# Editing an antibody Fv against a KTSC domain-containing protein

The most distinctive residue of this site on the KTSC domain-containing protein was a lysine on a helix, ringed by the starting antibody's light-chain loops. Further along, a valine and a methionine offered a hydrophobic face, followed by a glutamine and several acidic residues.

Target: MNIKEVTVRLAMIIQEMDTEVYNMVIRDRKDKTKLSSITLNQVVTFSFIEADENPKYTVKFMGEYVYVGYSLSPVLRQAVKYAQEYADNRAHYNKYRNSI

Starting Fv: VH: QVQLQESGPGLVKPSETLSLTCTVSGGSISISTNLWGWIRQPPGKGLEWIGSIYGSGSTNYNPSLKSRVTISVDTSKNQFSLKMNSMTAADTAVYYCARLHIIPGISDPSQYNFIFVYWGQGTLVTVSS VL: QSALTQPPSVSGAPGQRVAISCTGSSAIIGDDNYVHWYQQLPRTAPKLLIYGDSIRRSGVPDRFSGSQSGTSASLVITGLQPEDEADYFCQSWDRNLSAGVFGTGTKVTVL

All structures and binding outcomes here were computed, not measured. H: and L: mark heavy- and light-chain residues, numbered sequentially along each chain, and unprefixed residues belong to the target. Each candidate was built on, and compared with, the best design so far, called the incumbent.

## L:Tyr51→Arg

The predicted affinity conferred by L:Tyr51→Arg trailed the incumbent's by a wide margin. This framework tyrosine had rested on Val8 and Met12. The candidate could not be placed reliably, so its contacts were unknown, but a charged side chain probably suited that hydrophobic patch poorly.

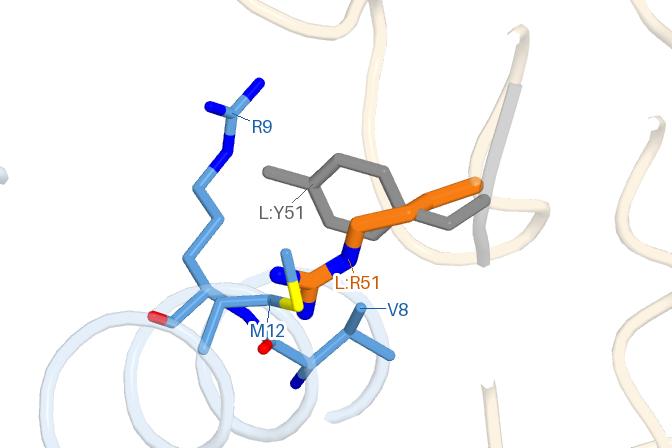
L:Tyr51→Arg overlaid on the earlier pose near Val8, Arg9 and Met12, with the old side chain gray, the new one orange and target residues blue. Throughout, dashed lines are the polar contacts of just the one model drawn; the discussion ignores those that don't recur across predictions.

## H:His101→Tyr

When it came to H:His101→Tyr, predicted binding got better. In CDR-H3, the histidine had lain against Met12 and Gln15, and tyrosine kept both while reaching Glu16. The larger ring plausibly covered more of the helix, outweighing a few contacts lost elsewhere. This candidate became the incumbent.

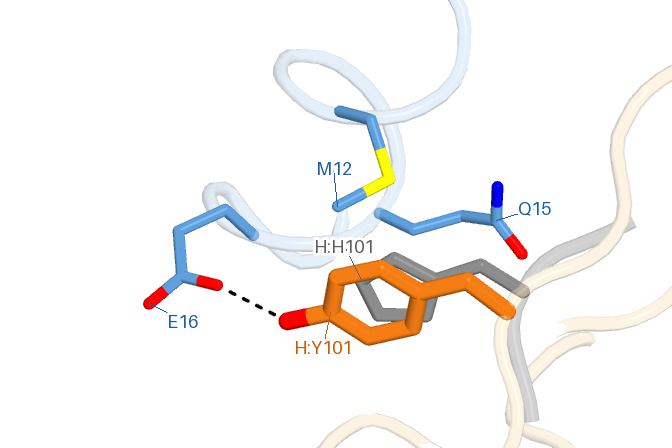
H:His101→Tyr beside Met12, Gln15 and Glu16.

## H:Ile102→Val and H:Ile106→Val

With H:Ile102→Val and H:Ile106→Val in place, the binder was predicted to outbind the incumbent. H:Val102 kept the backbone hydrogen bond to Gln15, and H:Val106 still nestled against Lys4, Thr7, Ile26 and Asp28. Smaller side chains evidently sufficed, though these unchanged contacts did not explain the gain. Both edits were carried forward.

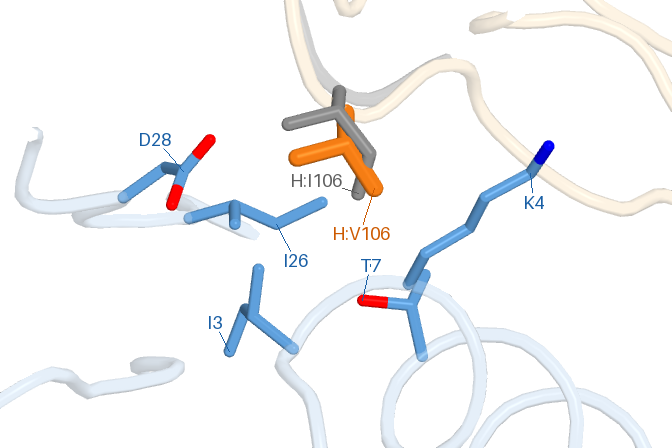
H:Ile106→Val among Ile3, Lys4, Thr7, Ile26 and Asp28.

## H:Gly105→Leu and L:Trp93→Leu

The computed affinity conferred by H:Gly105→Leu and L:Trp93→Leu exceeded the incumbent's. The glycine had only grazed Ile26, the CDR-L3 tryptophan had no lasting target contact, and neither leucine made one. An effect on loop shape was conceivable, but the contacts offered no explanation. The pair joined the incumbent.

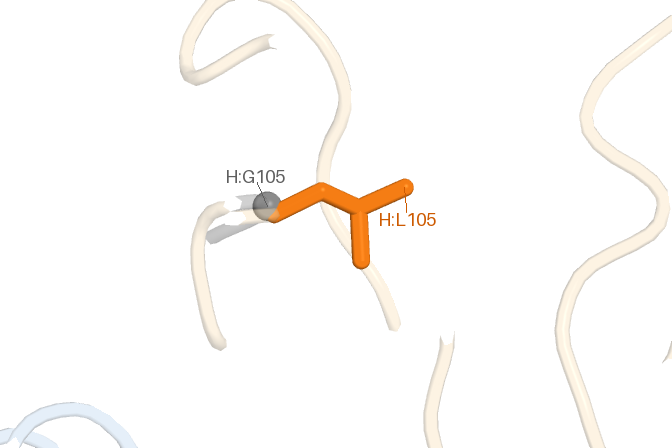
H:Gly105→Leu, with no target residue close enough to draw.

## H:Ile115→Arg and L:Ile55→Asn

As for H:Ile115→Arg with L:Ile55→Asn, predicted binding got much worse. H:Arg115 traded a faint touch on Met12 for a hydrogen bond to Gln15. In CDR-L2, L:Ile55 had leaned on Val8 and Arg9, whereas asparagine only brushed Val8. CDR-H1 also lost hydrogen bonds to Asp18 and Glu20. The new bond apparently could not repay those losses.

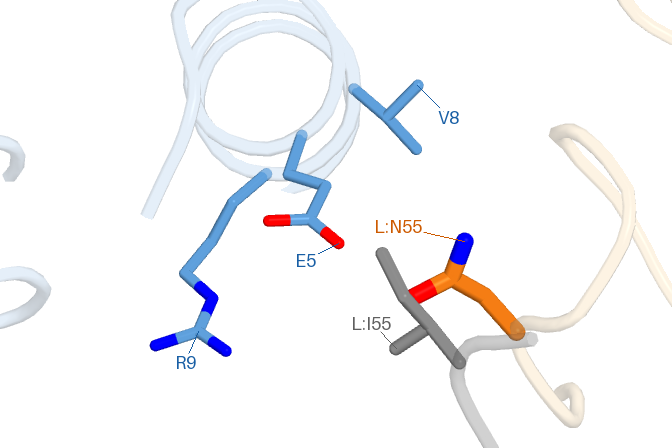
L:Ile55→Asn near Glu5, Val8 and Arg9.

## H:Pro104→Phe and L:Asn33→Glu

Carrying H:Pro104→Phe and L:Asn33→Glu, the binder was predicted to underperform the incumbent badly. The proline had fitted against Thr7, Met24 and Ile26, but phenylalanine barely reached Thr7. L:Glu33 lost the backbone hydrogen bond to Lys4, despite bringing a complementary charge. Proline's compact, rigid ring may have mattered, though either edit could have caused the drop.

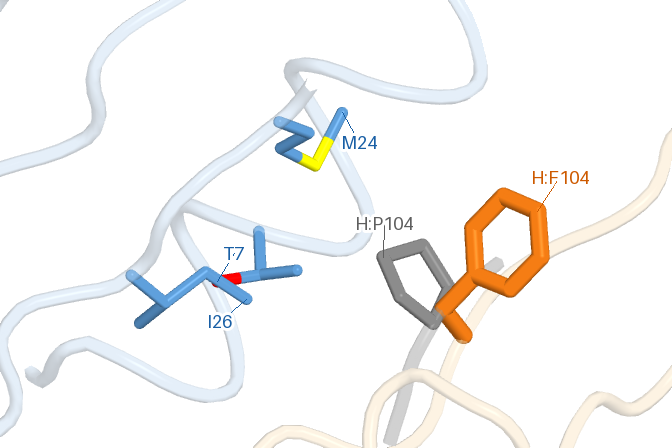
H:Pro104→Phe near Thr7, Met24 and Ile26.

## H:Ser32→Arg

The modelled affinity conferred by H:Ser32→Arg roughly equalled the incumbent's, and the edit was not kept. The CDR-H1 serine had hydrogen-bonded to Glu20. Arginine only skimmed that residue and formed no salt bridge, while H:Thr33 picked up contact with it. The serine's bond therefore looked dispensable.

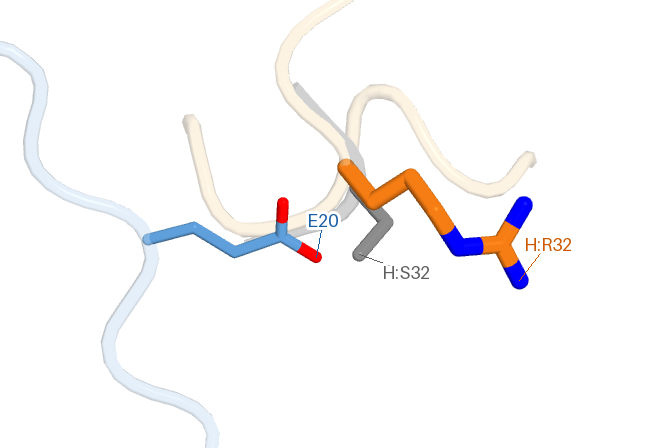
H:Ser32→Arg beside Glu20.

## H:Thr33→Ser and H:Ile103→Val

With H:Thr33→Ser and H:Ile103→Val, predicted binding stayed about where it was. Serine gave up the threonine's contact with Tyr22, while H:Val103 touched Thr7 and Ala11 as well as the isoleucine's partner, Val8. Hydrogen bonds to Glu16 appeared elsewhere and one to Glu20 vanished. Gains and losses may have cancelled, and the incumbent stayed.

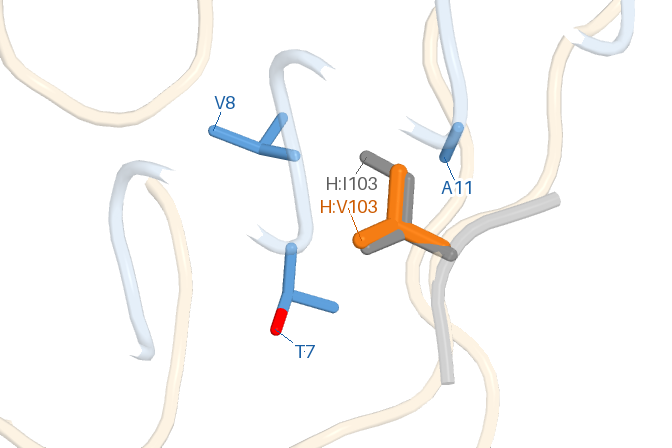
H:Ile103→Val against Thr7, Val8 and Ala11.

## H:Tyr101→Asn and H:Asn113→Leu

With H:Tyr101→Asn and H:Asn113→Leu in place, the binder was predicted to fall far below the incumbent. H:Asn101 bonded to the Ala11 backbone and still met Gln15, but left Met12 and Glu16. H:Arg99 and H:Val102 lost their hydrogen bonds to Gln15. Neither residue at H:113 engaged the target, making the missing ring the likelier, though unproven, cause.

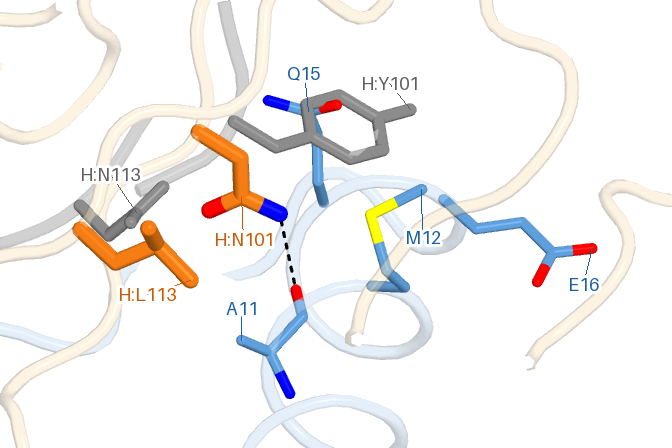
H:Tyr101→Asn and H:Asn113→Leu, with Ala11, Met12, Gln15 and Glu16.

## H:Val102→Tyr

The predicted affinity conferred by H:Val102→Tyr was about level with the incumbent's, so valine stayed. Tyrosine preserved the backbone hydrogen bond to Gln15 and added packing against it. Isoleucine, valine and tyrosine all made that bond, suggesting that this position worked mainly through its backbone.

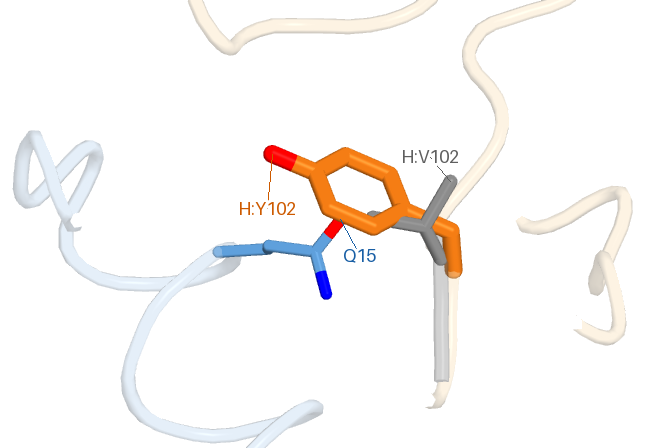
H:Val102→Tyr beside Gln15.

## H:Tyr101→Gln and L:Tyr34→Gln

When it came to H:Tyr101→Gln and L:Tyr34→Gln, computed binding got worse. H:Gln101 contacted Ala11, Met12 and Gln15, hydrogen-bonding to the last, but missed Glu16, and the H:Arg99 and H:Val102 bonds to Gln15 disappeared again. In CDR-L1, L:Gln34 still touched Lys4 but lost the tyrosine's bond to its backbone and the packing on Val8. Flexible amides seemed poor substitutes for at least one of these rings.

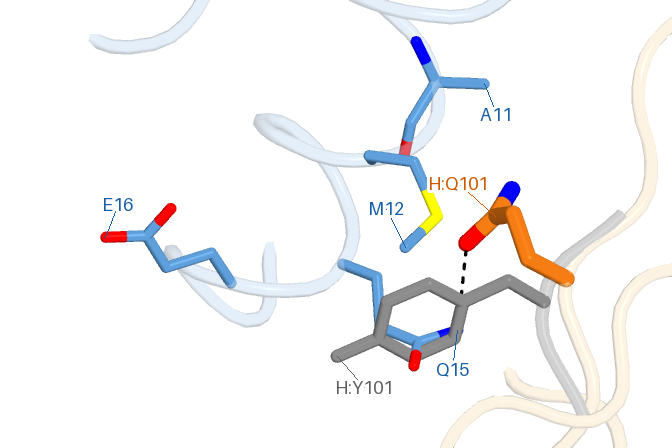
H:Tyr101→Gln near Ala11, Met12, Gln15 and Glu16.

## H:Pro109→Tyr

With H:Pro109→Tyr in place, the binder was predicted to roughly match the incumbent. Proline had scarcely met Ile26, whereas tyrosine lay against both Val25 and Ile26. L:Tyr34 meanwhile lost its hydrogen bond to Lys4. Extra coverage of the strand brought no evident net benefit, and the edit was dropped.

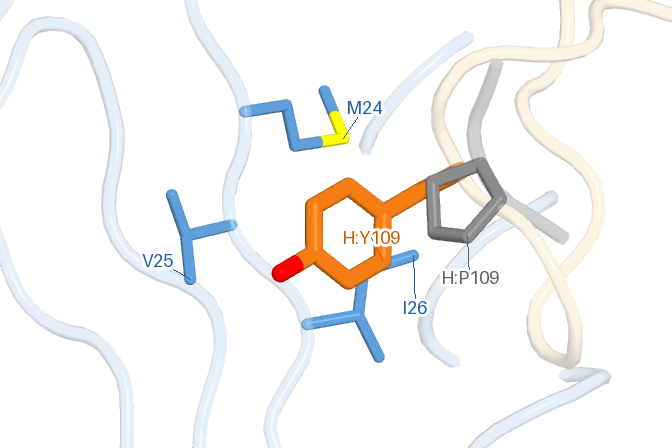
H:Pro109→Tyr near Met24, Val25 and Ile26.

## H:Ile115→Val and L:Gly52→Arg

The predicted affinity conferred by H:Ile115→Val and L:Gly52→Arg lagged far behind the incumbent's. H:Val115 lost a marginal contact with Met12. Where the CDR-L2 glycine had just grazed Val8, arginine pressed against it and formed a salt bridge with Glu5, but also sat near the like-charged Arg9. The pose shifted, taking H:Ile103 off Val8 and H:Pro104 off Thr7. Crowding and repulsion were plausible causes.

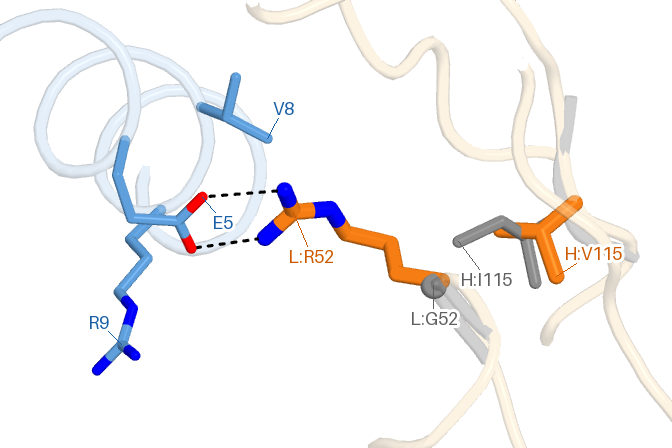
L:Gly52→Arg and H:Ile115→Val with Glu5, Val8 and Arg9, the old binder overlaid on the new pose.

## H:Val117→Ile and L:Tyr51→Arg

As for H:Val117→Ile with L:Tyr51→Arg, modelled binding got much worse. H:Ile117 lost the valine's slight contact with Met12, and L:Arg51 reached Met12 but no longer Val8. Because the arginine edit had also fared badly alone, it was the stronger suspect.

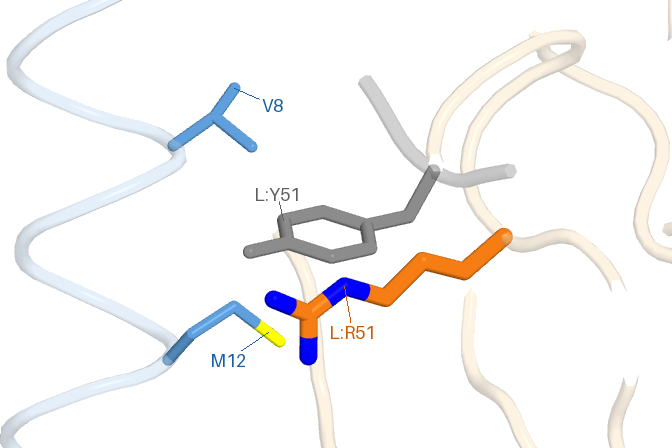
L:Tyr51→Arg beside Val8 and Met12.

## L:Asp31→Thr and L:Asn33→Ile

With L:Asp31→Thr and L:Asn33→Ile in place, the binder was predicted to underperform the incumbent. Both original CDR-L1 residues had made backbone hydrogen bonds to Lys4. Threonine lost contact and isoleucine merely brushed the lysine. Side chains branched close to the backbone may have disfavored the loop shape those bonds needed.

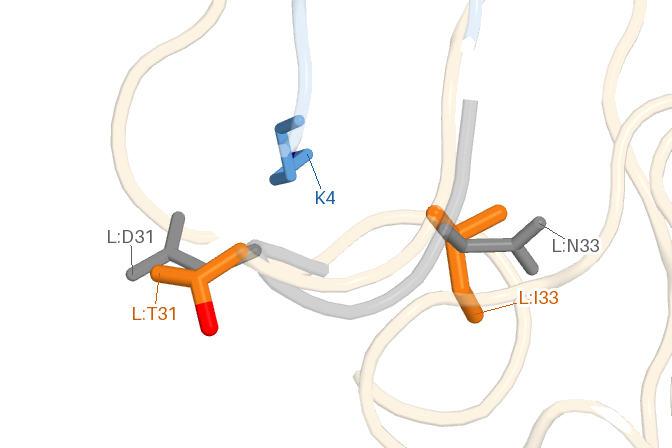
L:Asp31→Thr and L:Asn33→Ile around Lys4.

## L:Asp31→Glu

The computed affinity conferred by L:Asp31→Glu was about equal to the incumbent's. Glutamate kept both the negative charge and the backbone hydrogen bond to Lys4, so the extra length seemed to matter little. Aspartate was retained.

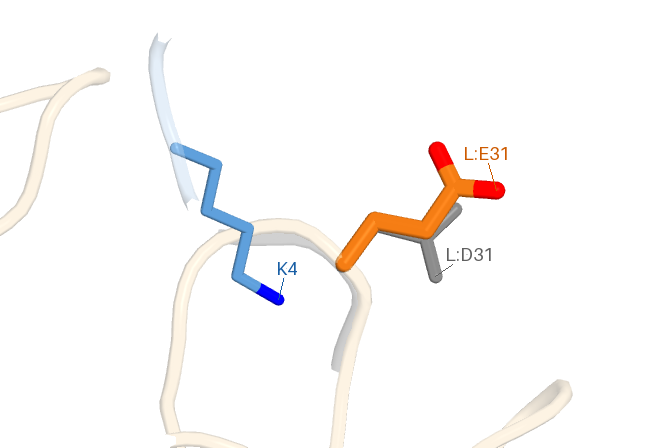
L:Asp31→Glu beside Lys4.

## What this target wants from a binder

The best design carried H:His101→Tyr, H:Ile102→Val, H:Gly105→Leu, H:Ile106→Val and L:Trp93→Leu. It was predicted to bind far better than the starting Fv, with a confidently modelled interface.

Final Fv: VH: QVQLQESGPGLVKPSETLSLTCTVSGGSISISTNLWGWIRQPPGKGLEWIGSIYGSGSTNYNPSLKSRVTISVDTSKNQFSLKMNSMTAADTAVYYCARLYVIPLVSDPSQYNFIFVYWGQGTLVTVSS VL: QSALTQPPSVSGAPGQRVAISCTGSSAIIGDDNYVHWYQQLPRTAPKLLIYGDSIRRSGVPDRFSGSQSGTSASLVITGLQPEDEADYFCQSLDRNLSAGVFGTGTKVTVL

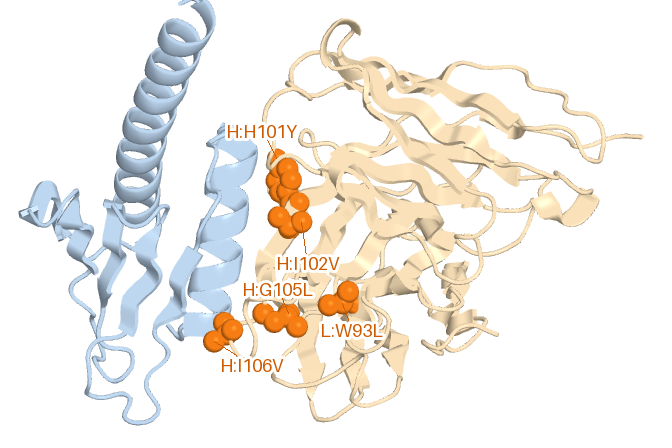
The whole final complex, with the target pale blue, the binder pale orange and side chains that differ from the start as orange spheres.

The predictions favored aromatic cover along the helix, with L:Tyr51 over Val8 and Met12 and H:Tyr101 across Met12, Gln15 and Glu16. These two positions had the clearest support, since each was edited alone. Evidence from paired edits also pointed to aliphatic side chains at H:103 and L:55 against Val8, and compact ones at H:104 and H:106 between Thr7 and the strand bearing Ile26.

Around that core, the favored design held Lys4 through the backbones of L:Asp31 and L:Asn33, the ring of L:Tyr34 and a salt bridge from L:Asp53. At the other end, H:Arg99 and the H:102 backbone bonded to Gln15, while H:Arg99 and H:Asn34 engaged Asp18.

The predictions argued against arginine near Val8 and Arg9, amides in place of the packing tyrosines, bulk at H:104 and disruption of the backbone bonds to Lys4. Larger side chains at H:32, H:102 and H:109 were tolerated without predicted gain, and a new hydrogen bond or salt bridge did not rescue candidates that lost core packing.